Reading a nanobody's interface with YgiN, swap by swap

The target is the quinol monooxygenase YgiN from Pseudomonas: MSIDIVVFFSVSAANRVELGRHFSELAAHTLNEPGCQRFEVYEQSPEAGGFALVERWQDDSAISDHMGMPYTEHFIANAKHLIEHSEVHRLTSLTRD

The starting nanobody, numbered sequentially along its chain rather than by an antibody scheme, is: QVQLVESGGGLVQAGASLRLSCAASGSIDTIGRPIMGWYRQAPGKQRELVAAIIYIGGNTNYADSVKGRFTISRDRAKNMVYLQMNSLKPEDTAVYYCNFRNYYYVREEDSWGQGTQVTVSS

Structure prediction before any mutation:
């Protein structure tokens, strides 16, 4: 069964534009992964001060493969210092059977 | 947090075999890229990687000194990781530690067991 995830990232105002560029690069590569069914990056409202990443993966192997991709490792190495906090939420659809 | 308990160590003669086991408590969070590994530390030396396995996909990595003699494997249903150690040498004498690591973007997890002694006599 597919896996739905939302990740929230907080970031300072000073780092918001740079982190956004990193997310854009990550998304461009990630959408080509066979196991990626959804990968969308949203800016949260200015009051919330961050990004939301909405993902759907074929299975846990797809997630593990994604984390091992060179561009994902590049994102982690170069964007980690820009991120203040992250929250990972695994979701279950109420409307899909 | 994952809790890890090693077992299967002991005293053996050179050329013998041992199988180490590592039990992970509870369910392992599979969101990310979980990696389990065996490390060893001999007296007066730094802890070194022996073998690692990508828990979901099963890809393995070995230290050069153990290639062809040791095999790492896992049983996801039982939350177990194993190290089959064949053709043991006195140089393999060490405390062997189980390690669990996972990451999901910047969220990281790193847990260690308390270790099990392996002693190989000539």
């Amino acid at each position: 069964m597919s896996i739905d995830i939302v990740v929230f990232f907080s970031v300072s105002a000073a780092n918001r534009v740079e982190l956004g560029r990193h997310f854009s690069e990550l998304a461009a590569h990630t959408l080509n992964e066979p196991g990626c069914q959804r990968f969308e990056v949203y800016e949260q409202s200015p009051e919330a001060g961050g990004f939301a990443l909405v993902e759907r993966w074929q299975d846990d192997s797809a997630i593990s493969d994604h984390m091992g991709m060179p561009y994902t490792e590049h994102f982690i190495a170069n964007a980690k210092h820009l991120i203040e906090h992250s929250e990972v939420h695994r979701l279950t659809s109420l409307t899909r059977d | 947090q994952v809790q890890l308990v090693e077992s299967g160590g002991g005293l053996v003669q050179a050329g013998a075999s041992l199988r180490l086991s590592c039990a992970a408590s509870g369910s392992i969070d599979t969101i990310g890229r979980p990696i389990m590994g065996w490390y060893r530390q001999a007296p007066g030396k730094q802890r070194e990687l022996v073998a690692a396995i990508i828990y979901i996909g099963g890809n393995t990595n070995y230290a050069d000194s153990v290639k062809g003699r040791f095999t790492i494997s896992r049983d996801r249903a039982k939350n177990m990781v194993y190290l089959q150690m064949n053709s043991l040498k006195p140089e393999d004498t060490a405390v062997y530690y189980c390690n669990f690591r996972n990451y999901y973007y910047v969220r990281e997890e790193d847990s260690w067991g308390q270790g099990t002694q392996v002693t190989v006599s000539s």

All structures and binding outcomes here are computed predictions, and none comes from an experiment.

What happens when the starting nanobody takes G32L and R33K in CDR1, together with Y103R in CDR3?

Result: The swaps are predicted to weaken binding greatly, so the start remains the best design so far. Originally, binder G32 and R33 hydrogen-bond to target S64, and binder Y103 to the backbone of target M67. The variant cannot be placed reliably. Leucine may crowd a spot suited to tiny glycine, but the three effects cannot be separated.

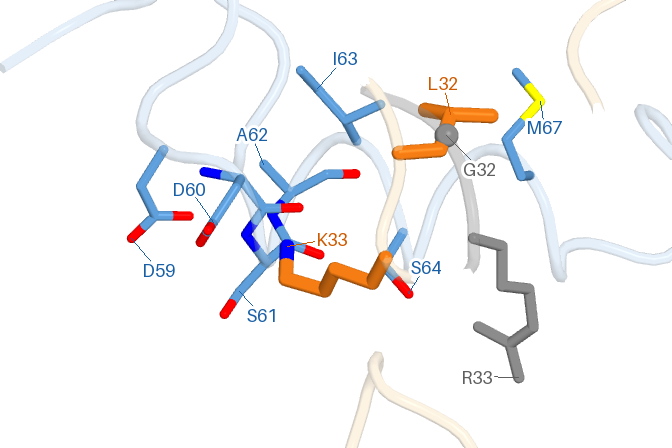
R33K and G32L near target I63, S64 and M67, overlaid on the earlier pose, with old side chains gray, new ones orange and target residues blue. Throughout, dashed lines are the polar contacts of just the one model drawn; the description keeps to bonds found in a majority of the models.

How does the start fare with I31V in CDR1 plus Y103F and R107S in CDR3?

Result: Predicted binding weakens sharply. Binder I31 and R107 had rested against target I5 and V88, both on strands. Each swap trims a side chain, with phenylalanine lacking tyrosine's hydroxyl. Small losses may add up, though no dependable pose emerges to show it.

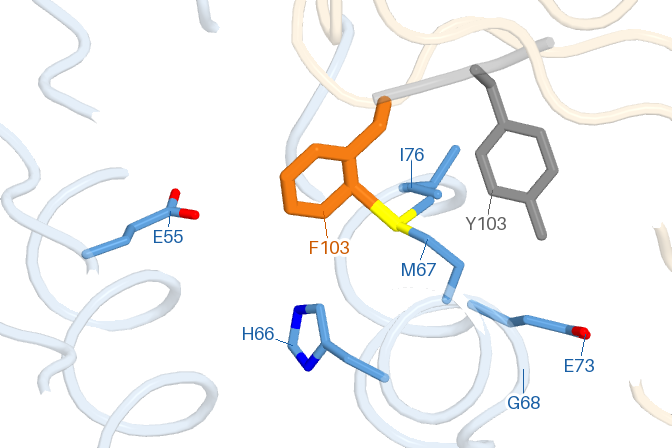
Y103F with target M67, G68, E73 and I76.

What about R33E in CDR1, with Y103T and V106I in CDR3?

Result: This design is predicted to weaken binding by a wide margin. Binder I106 adds target H85 and S86 to valine's partners, K80 and I83. However, binder E33 gives up arginine's hold on the target helix at S64, M67 and G68, and binder T103 only grazes M67. A new hydrogen bond from binder T30 to target R90 apparently cannot compensate.

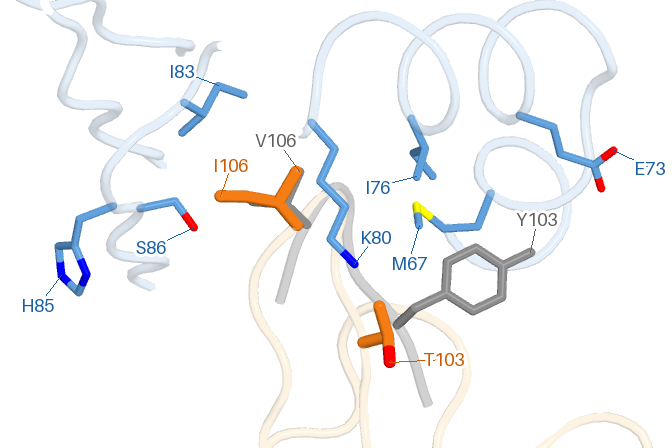
V106I and Y103T among target M67, I76, K80, I83, H85 and S86.

Where do T30A and I31V in CDR1 lead when joined by Y104W in CDR3?

Result: Binding is predicted to weaken severely, and the binding position becomes uncertain. Binder T30 had only brushed target D60, but binder Y104 sat among target I5, V7, I63, M67 and V88 and hydrogen-bonded to E55. Tryptophan may be too large for that mostly nonpolar pocket, although the CDR1 swaps could contribute.

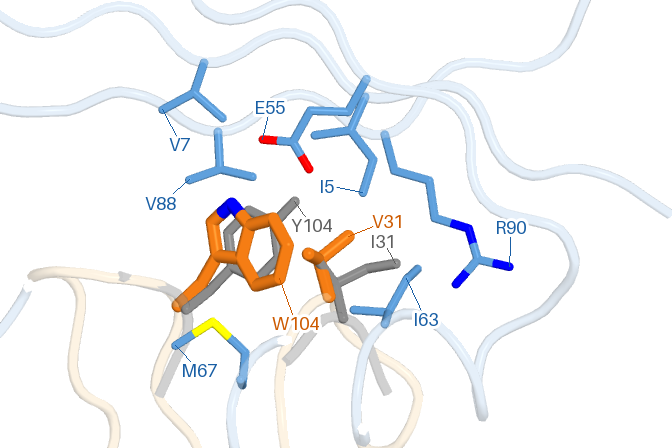
Y104W and I31V beside target I5, V7, E55, I63, M67 and V88.

What follows from three CDR3 swaps, Y103T, Y105F and R107I?

Result: The prediction is much weaker binding. Binder Y105 had lain among target F9, L53, M67, T72 and F75, hydrogen-bonding to E55 and H66. Phenylalanine keeps F9, L53 and F75 but loses those bonds, suggesting that the hydroxyl serves the pocket's polar side. Binder T103 retains only target I76, while I107 still meets target V88. Binder D29 also approaches the like-charged target D60.

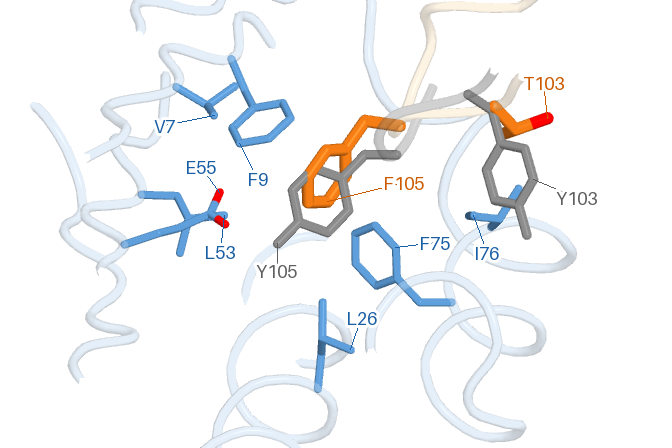
Y105F and Y103T with target F9, L53, E55, F75 and I76.

How does CDR3 respond to Y103K, Y105H and E108R?

Result: Together they are predicted to weaken binding drastically, leaving no trustworthy pose. Binder E108 had formed a salt bridge with target K80, which arginine would probably repel. Histidine at binder 105 may not span the pocket as tyrosine does, and lysine removes the ring that lay against target M67 and I76.

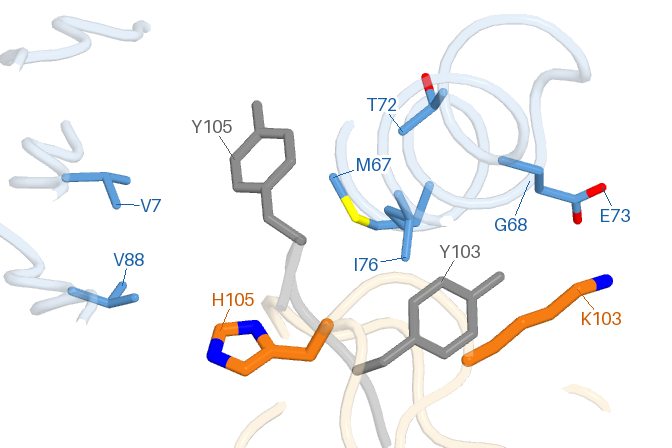
Y105H and Y103K on the earlier pose, near target V7, M67, T72 and I76.

What do T30D and R33Y in CDR1 do alongside E109D in CDR3?

Result: Modelled binding becomes far weaker. The nanobody shifts, with binder Y33 hydrogen-bonding to target D60 and touching I63 and M67 in place of arginine's bonds to S64. Binder I31 leaves target I5 for V88 and H89, and neither new aspartate finds a lasting partner. The new contacts seem a poor trade for the original seating.

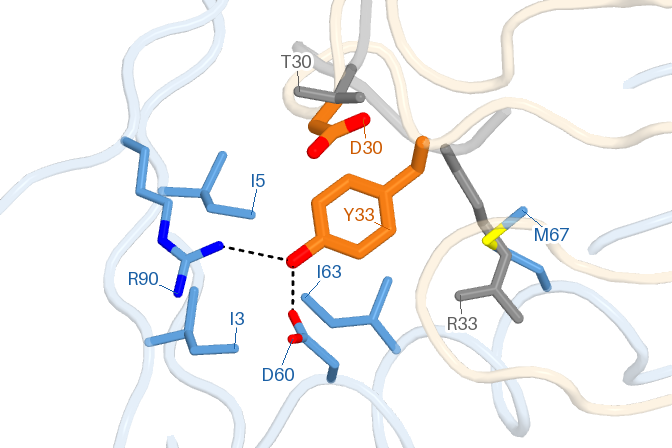
R33Y and T30D near target I5, D60, I63 and M67, with the old binder overlaid on the new pose.

Suppose the swaps are I54L in CDR2, with Y105F and E108Q in CDR3?

Result: A steep weakening of binding is predicted, with no clear placement. Binder I54 had made only glancing contact with target S64. The other swaps remove the hydroxyl that served target E55 and H66 and the charge that paired with target K80, which seem the likelier costs.

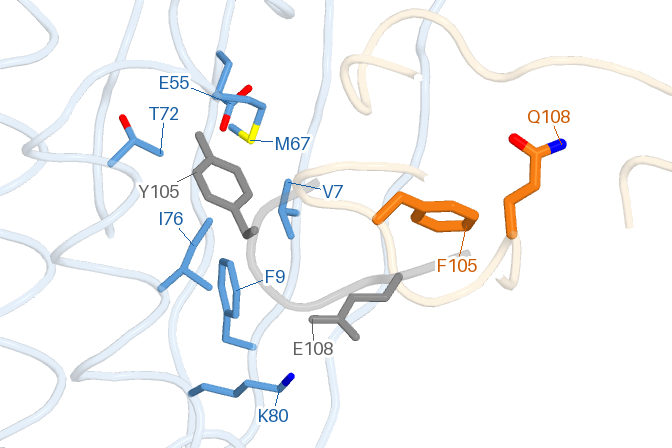
Y105F and E108Q on the earlier pose, with target F9, E55, M67 and K80.

What comes of one swap in each loop, R33K, I56M and Y105S?

Result: These are predicted to weaken binding heavily, and the pose is unresolved. Binder I56 had leaned on target D60, S61 and S64 from CDR2. Serine at binder 105 keeps a hydroxyl but lacks the ring that fills the pocket and carries it toward target E55, so a hydroxyl alone is probably insufficient.

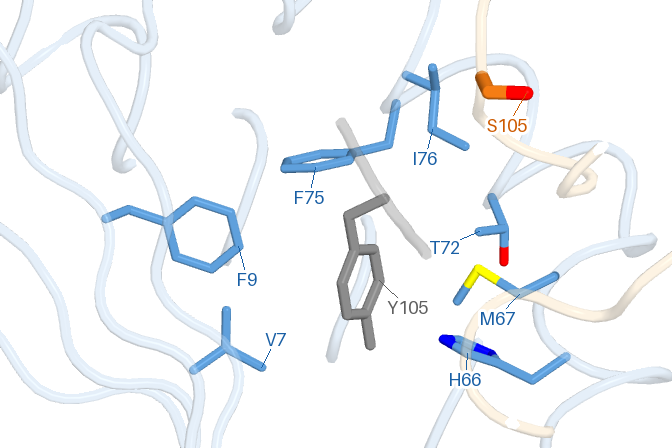
Y105S on the earlier pose, surrounded by target V7, F9, H66, M67 and F75.

And R33L in CDR1, combined with Y104P and E108P in CDR3?

Result: Predicted binding is again much weaker, without a credible pose. The new side chains cannot reproduce the old polar links to target S64, E55 and K80. Proline also restricts the backbone, so the CDR3 swaps may distort the loop.

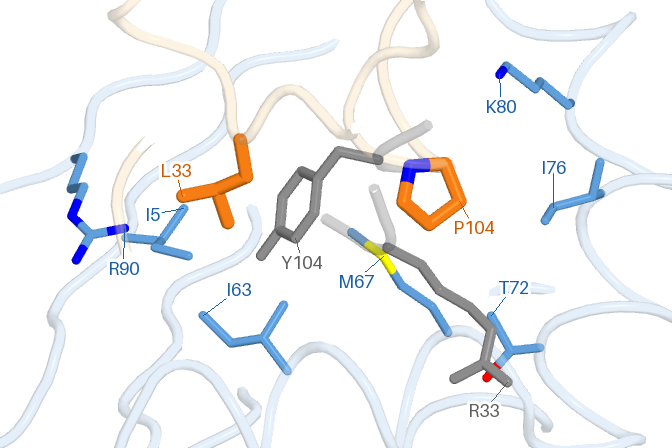
Y104P and R33L with target I5, I63, M67 and I76.

How does the start fare with I31T in CDR1 plus Y103R and Y104F in CDR3?

Result: This combination is predicted to strengthen binding, and it becomes the best design so far. Binder T31 trades contact with target I5 for a hydrogen bond to R90, something isoleucine's side chain cannot offer. Binder F104 keeps all of tyrosine's nonpolar neighbours without the bond to target E55, suggesting that the ring is what matters here.

Binder R103 touches target I76 but loses the bond to M67, and the salt bridge from binder framework R76 to target D60 disappears. No swap can claim the gain alone. Y103R also appeared in the first design, so its company evidently matters.

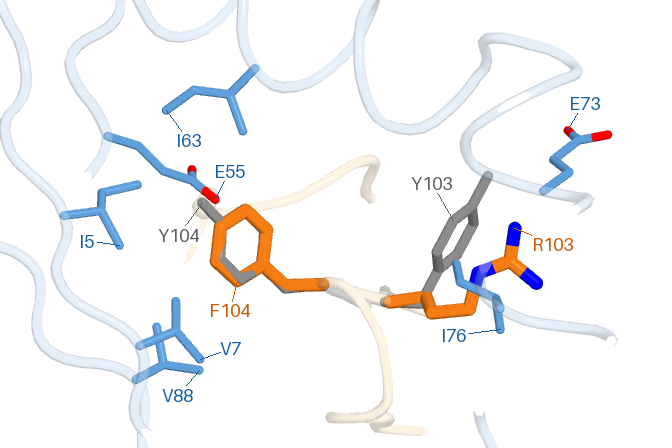
Y104F and Y103R among target I5, V7, E55, I63, I76 and V88.

Building on that design, what do T31E and G32L in CDR1 and F104I in CDR3 bring?

Result: They are predicted to weaken binding markedly. Glutamate could in principle pair with target R90, but no reliable pose supports this. Leucine adds bulk where binder G32 bonded to the backbone of target S64, and isoleucine may fill the pocket at target I5 and V7 less well than a flat ring.

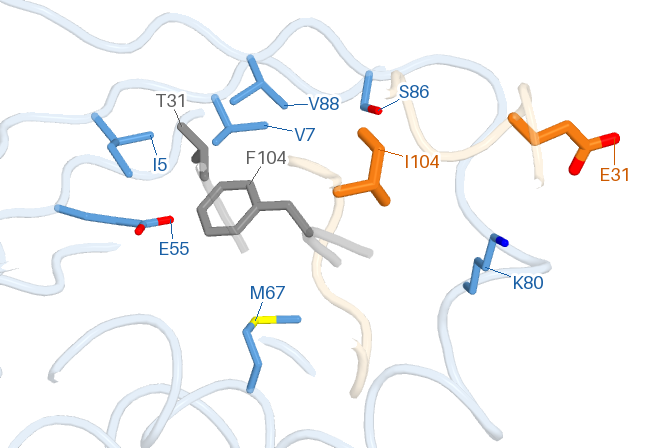
F104I and T31E near target I5, V7, M67 and V88.

What if the best design so far takes T30I and R33K in CDR1 and R107K in CDR3?

Result: Binding is expected to weaken greatly, and the placement is doubtful. Binder T30 had only skimmed target D60 and R90. Both lysines preserve charge, yet lack the broad, flat tip of the arginines that lay against target S64, M67 and G68 (binder R33) and V88 (binder R107). Shape may matter beyond charge.

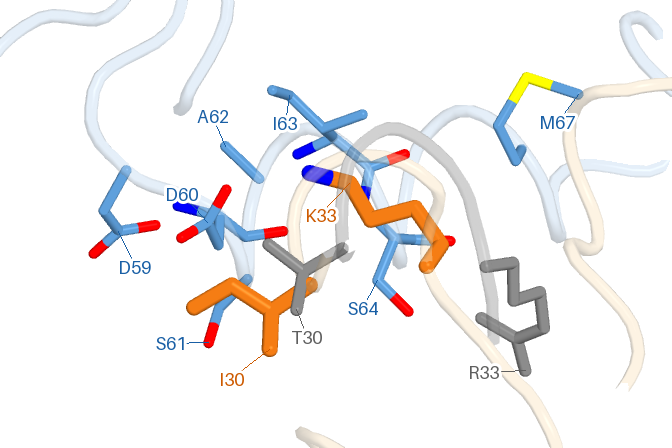
R33K and T30I on the earlier pose, beside target D60, I63, S64 and M67.

What is the effect of T31I and F104Y, which restore starting residues, together with Y105F?

Result: The computed effect is a large weakening of binding. Binder I31 touches target I5 and R90 without threonine's hydrogen bond. Binder Y104 regains its bond to target E55 but loses I5 and V7, while binder F105 reaches target L26 and drops its bonds to E55 and H66. The hydroxyl seems more useful at binder 105 than at 104, though T31I clouds the comparison.

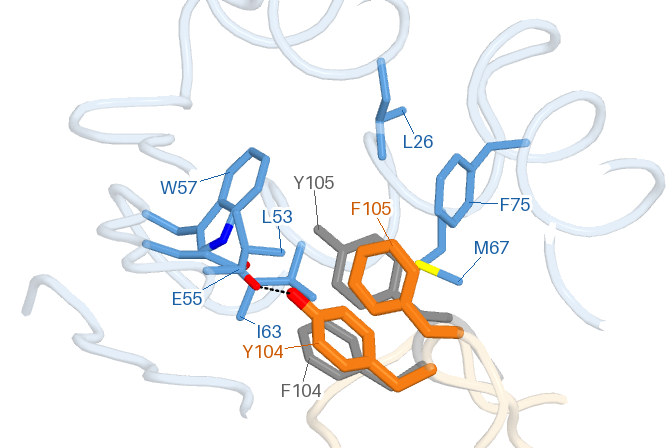
Y105F and F104Y with target L26, L53, E55, I63, M67 and F75.

What happens with D29N and M36F in CDR1 and G57T in CDR2?

Result: The swaps are predicted to strengthen binding and join I31T, Y103R and Y104F in the best design so far. None of the replaced residues had a lasting target contact. Now binder T57 rests against target S61, and binder R103 gains a salt bridge with target E73 and a hydrogen bond to M67's backbone.

Binder G32 loses its bond to target S64, and binder R107 loosens from target V88. Binder N29 and F36 still make no steady contact, so any contribution is probably indirect, perhaps through loop shape or less negative charge near target D60.

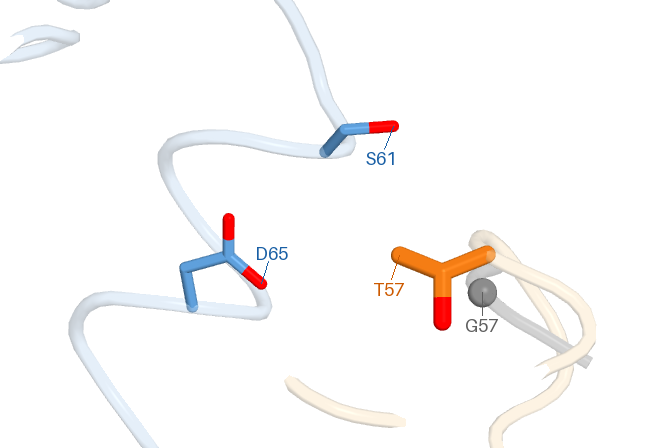
G57T beside target S61 and D65.

From there, how do T31I in CDR1, Y55W in CDR2 and R107V in CDR3 perform?

Result: Binding is predicted to weaken considerably. Binder T31 had both touched target I5 and hydrogen-bonded to R90, whereas isoleucine keeps only I5. Binder 55 has no steady contact either way, and binder V107 just brushes target S86 and V88. Binder G32 and R76 regain their links to target S64 and D60, so the lost R90 bond is a plausible but incomplete explanation.

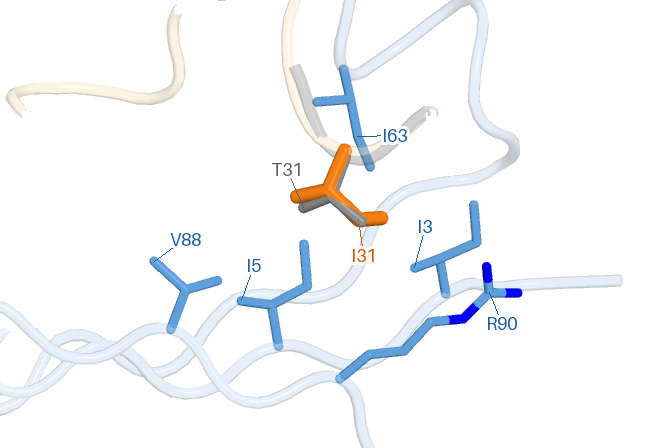
T31I among target I3, I5, I63, V88 and R90.

What about T30A and T31R in CDR1, with V106P in CDR3?

Result: The forecast is far weaker binding, with no settled pose. Arginine at binder 31 would put a positive charge beside target R90, where threonine made a hydrogen bond. Proline may also bend the loop where binder V106 met target K80 and I83.

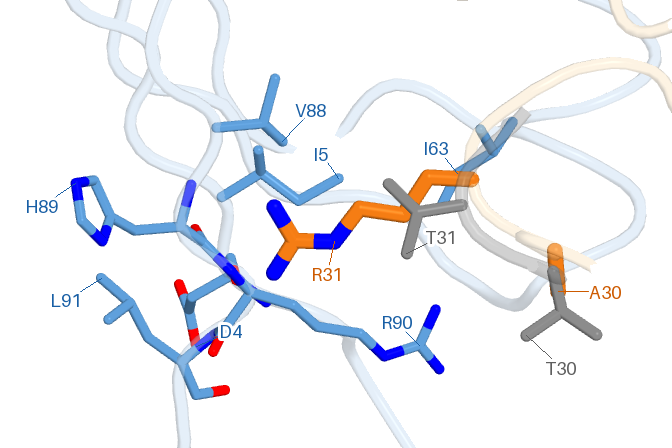
T31R and T30A on the earlier pose, near target I5, V88 and R90.

Where do T31L in CDR1 and F104I and Y105L in CDR3 take the design?

Result: They are predicted to weaken binding substantially, and no convincing complex forms in the model. Branched nonpolar side chains replace both pocket-filling rings and cannot hydrogen-bond to target R90, E55 or H66. Hydrophobicity alone appears insufficient.

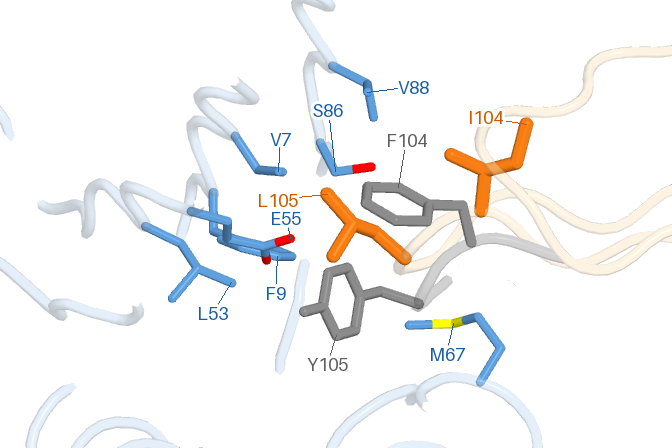
Y105L and F104I on the earlier pose, with target V7, F9, L53, E55 and M67.

How does the best design so far respond to G32E and R33K in CDR1 and Y105I in CDR3?

Result: Predicted binding weakens a great deal, and the pose is uncertain. Binder G32 had lightly touched target I63, S64 and M67, where glutamate may not fit. The other swaps remove the arginine lying along that helix and the tyrosine bonded to target E55 and H66.

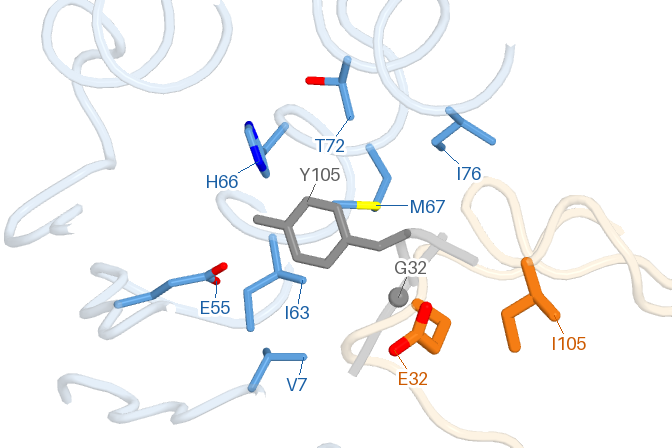
Y105I and G32E on the earlier pose, near target E55, I63, H66 and M67.

The best design overall carries D29N, I31T, M36F, G57T, Y103R and Y104F. It has a confidently modelled interface and is predicted to bind more strongly than the start.

Its sequence is: QVQLVESGGGLVQAGASLRLSCAASGSINTTGRPIFGWYRQAPGKQRELVAAIIYITGNTNYADSVKGRFTISRDRAKNMVYLQMNSLKPEDTAVYYCNFRNRFYVREEDSWGQGTQVTVSS

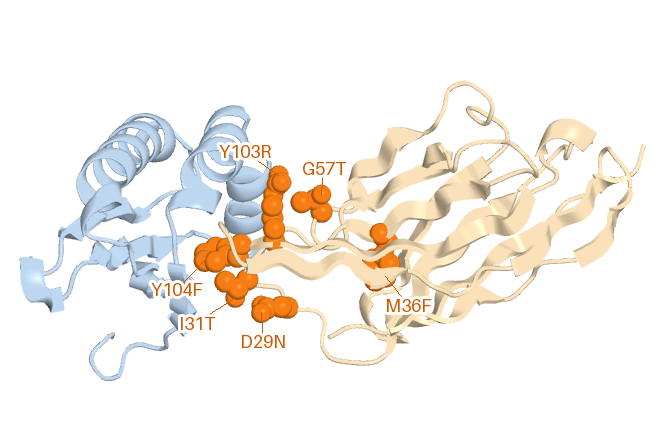
The final complex, with the target pale blue, the binder pale orange and side chains that differ from the start shown as orange spheres.

For this target, the predictions favor two neighbouring aromatic rings in CDR3. Binder 104 suits phenylalanine, set among target I5, V7, I63, M67 and V88. Binder 105 suits tyrosine, whose ring meets target F9, L53, M67 and F75 while it hydrogen-bonds to E55 and H66.

Around them, the predictions favor small, polar threonine at binder 31 for target R90, glycine at binder 32, and arginine at binder 33 along target S64, M67 and G68. Binder R103 and E108 complement the charges of target E73 and K80. Modestly sized side chains complete the rim, with binder V106 against target K80 and I83, and binder I56 and T57 near target S61.

The predictions disfavor replacing binder G32, R33 or Y105, putting tryptophan or a nonaromatic residue at binder 104, adding prolines to CDR3, and placing positive charge opposite target K80 or R90. Every design combined several swaps, so these preferences are inferred from patterns rather than established for single positions.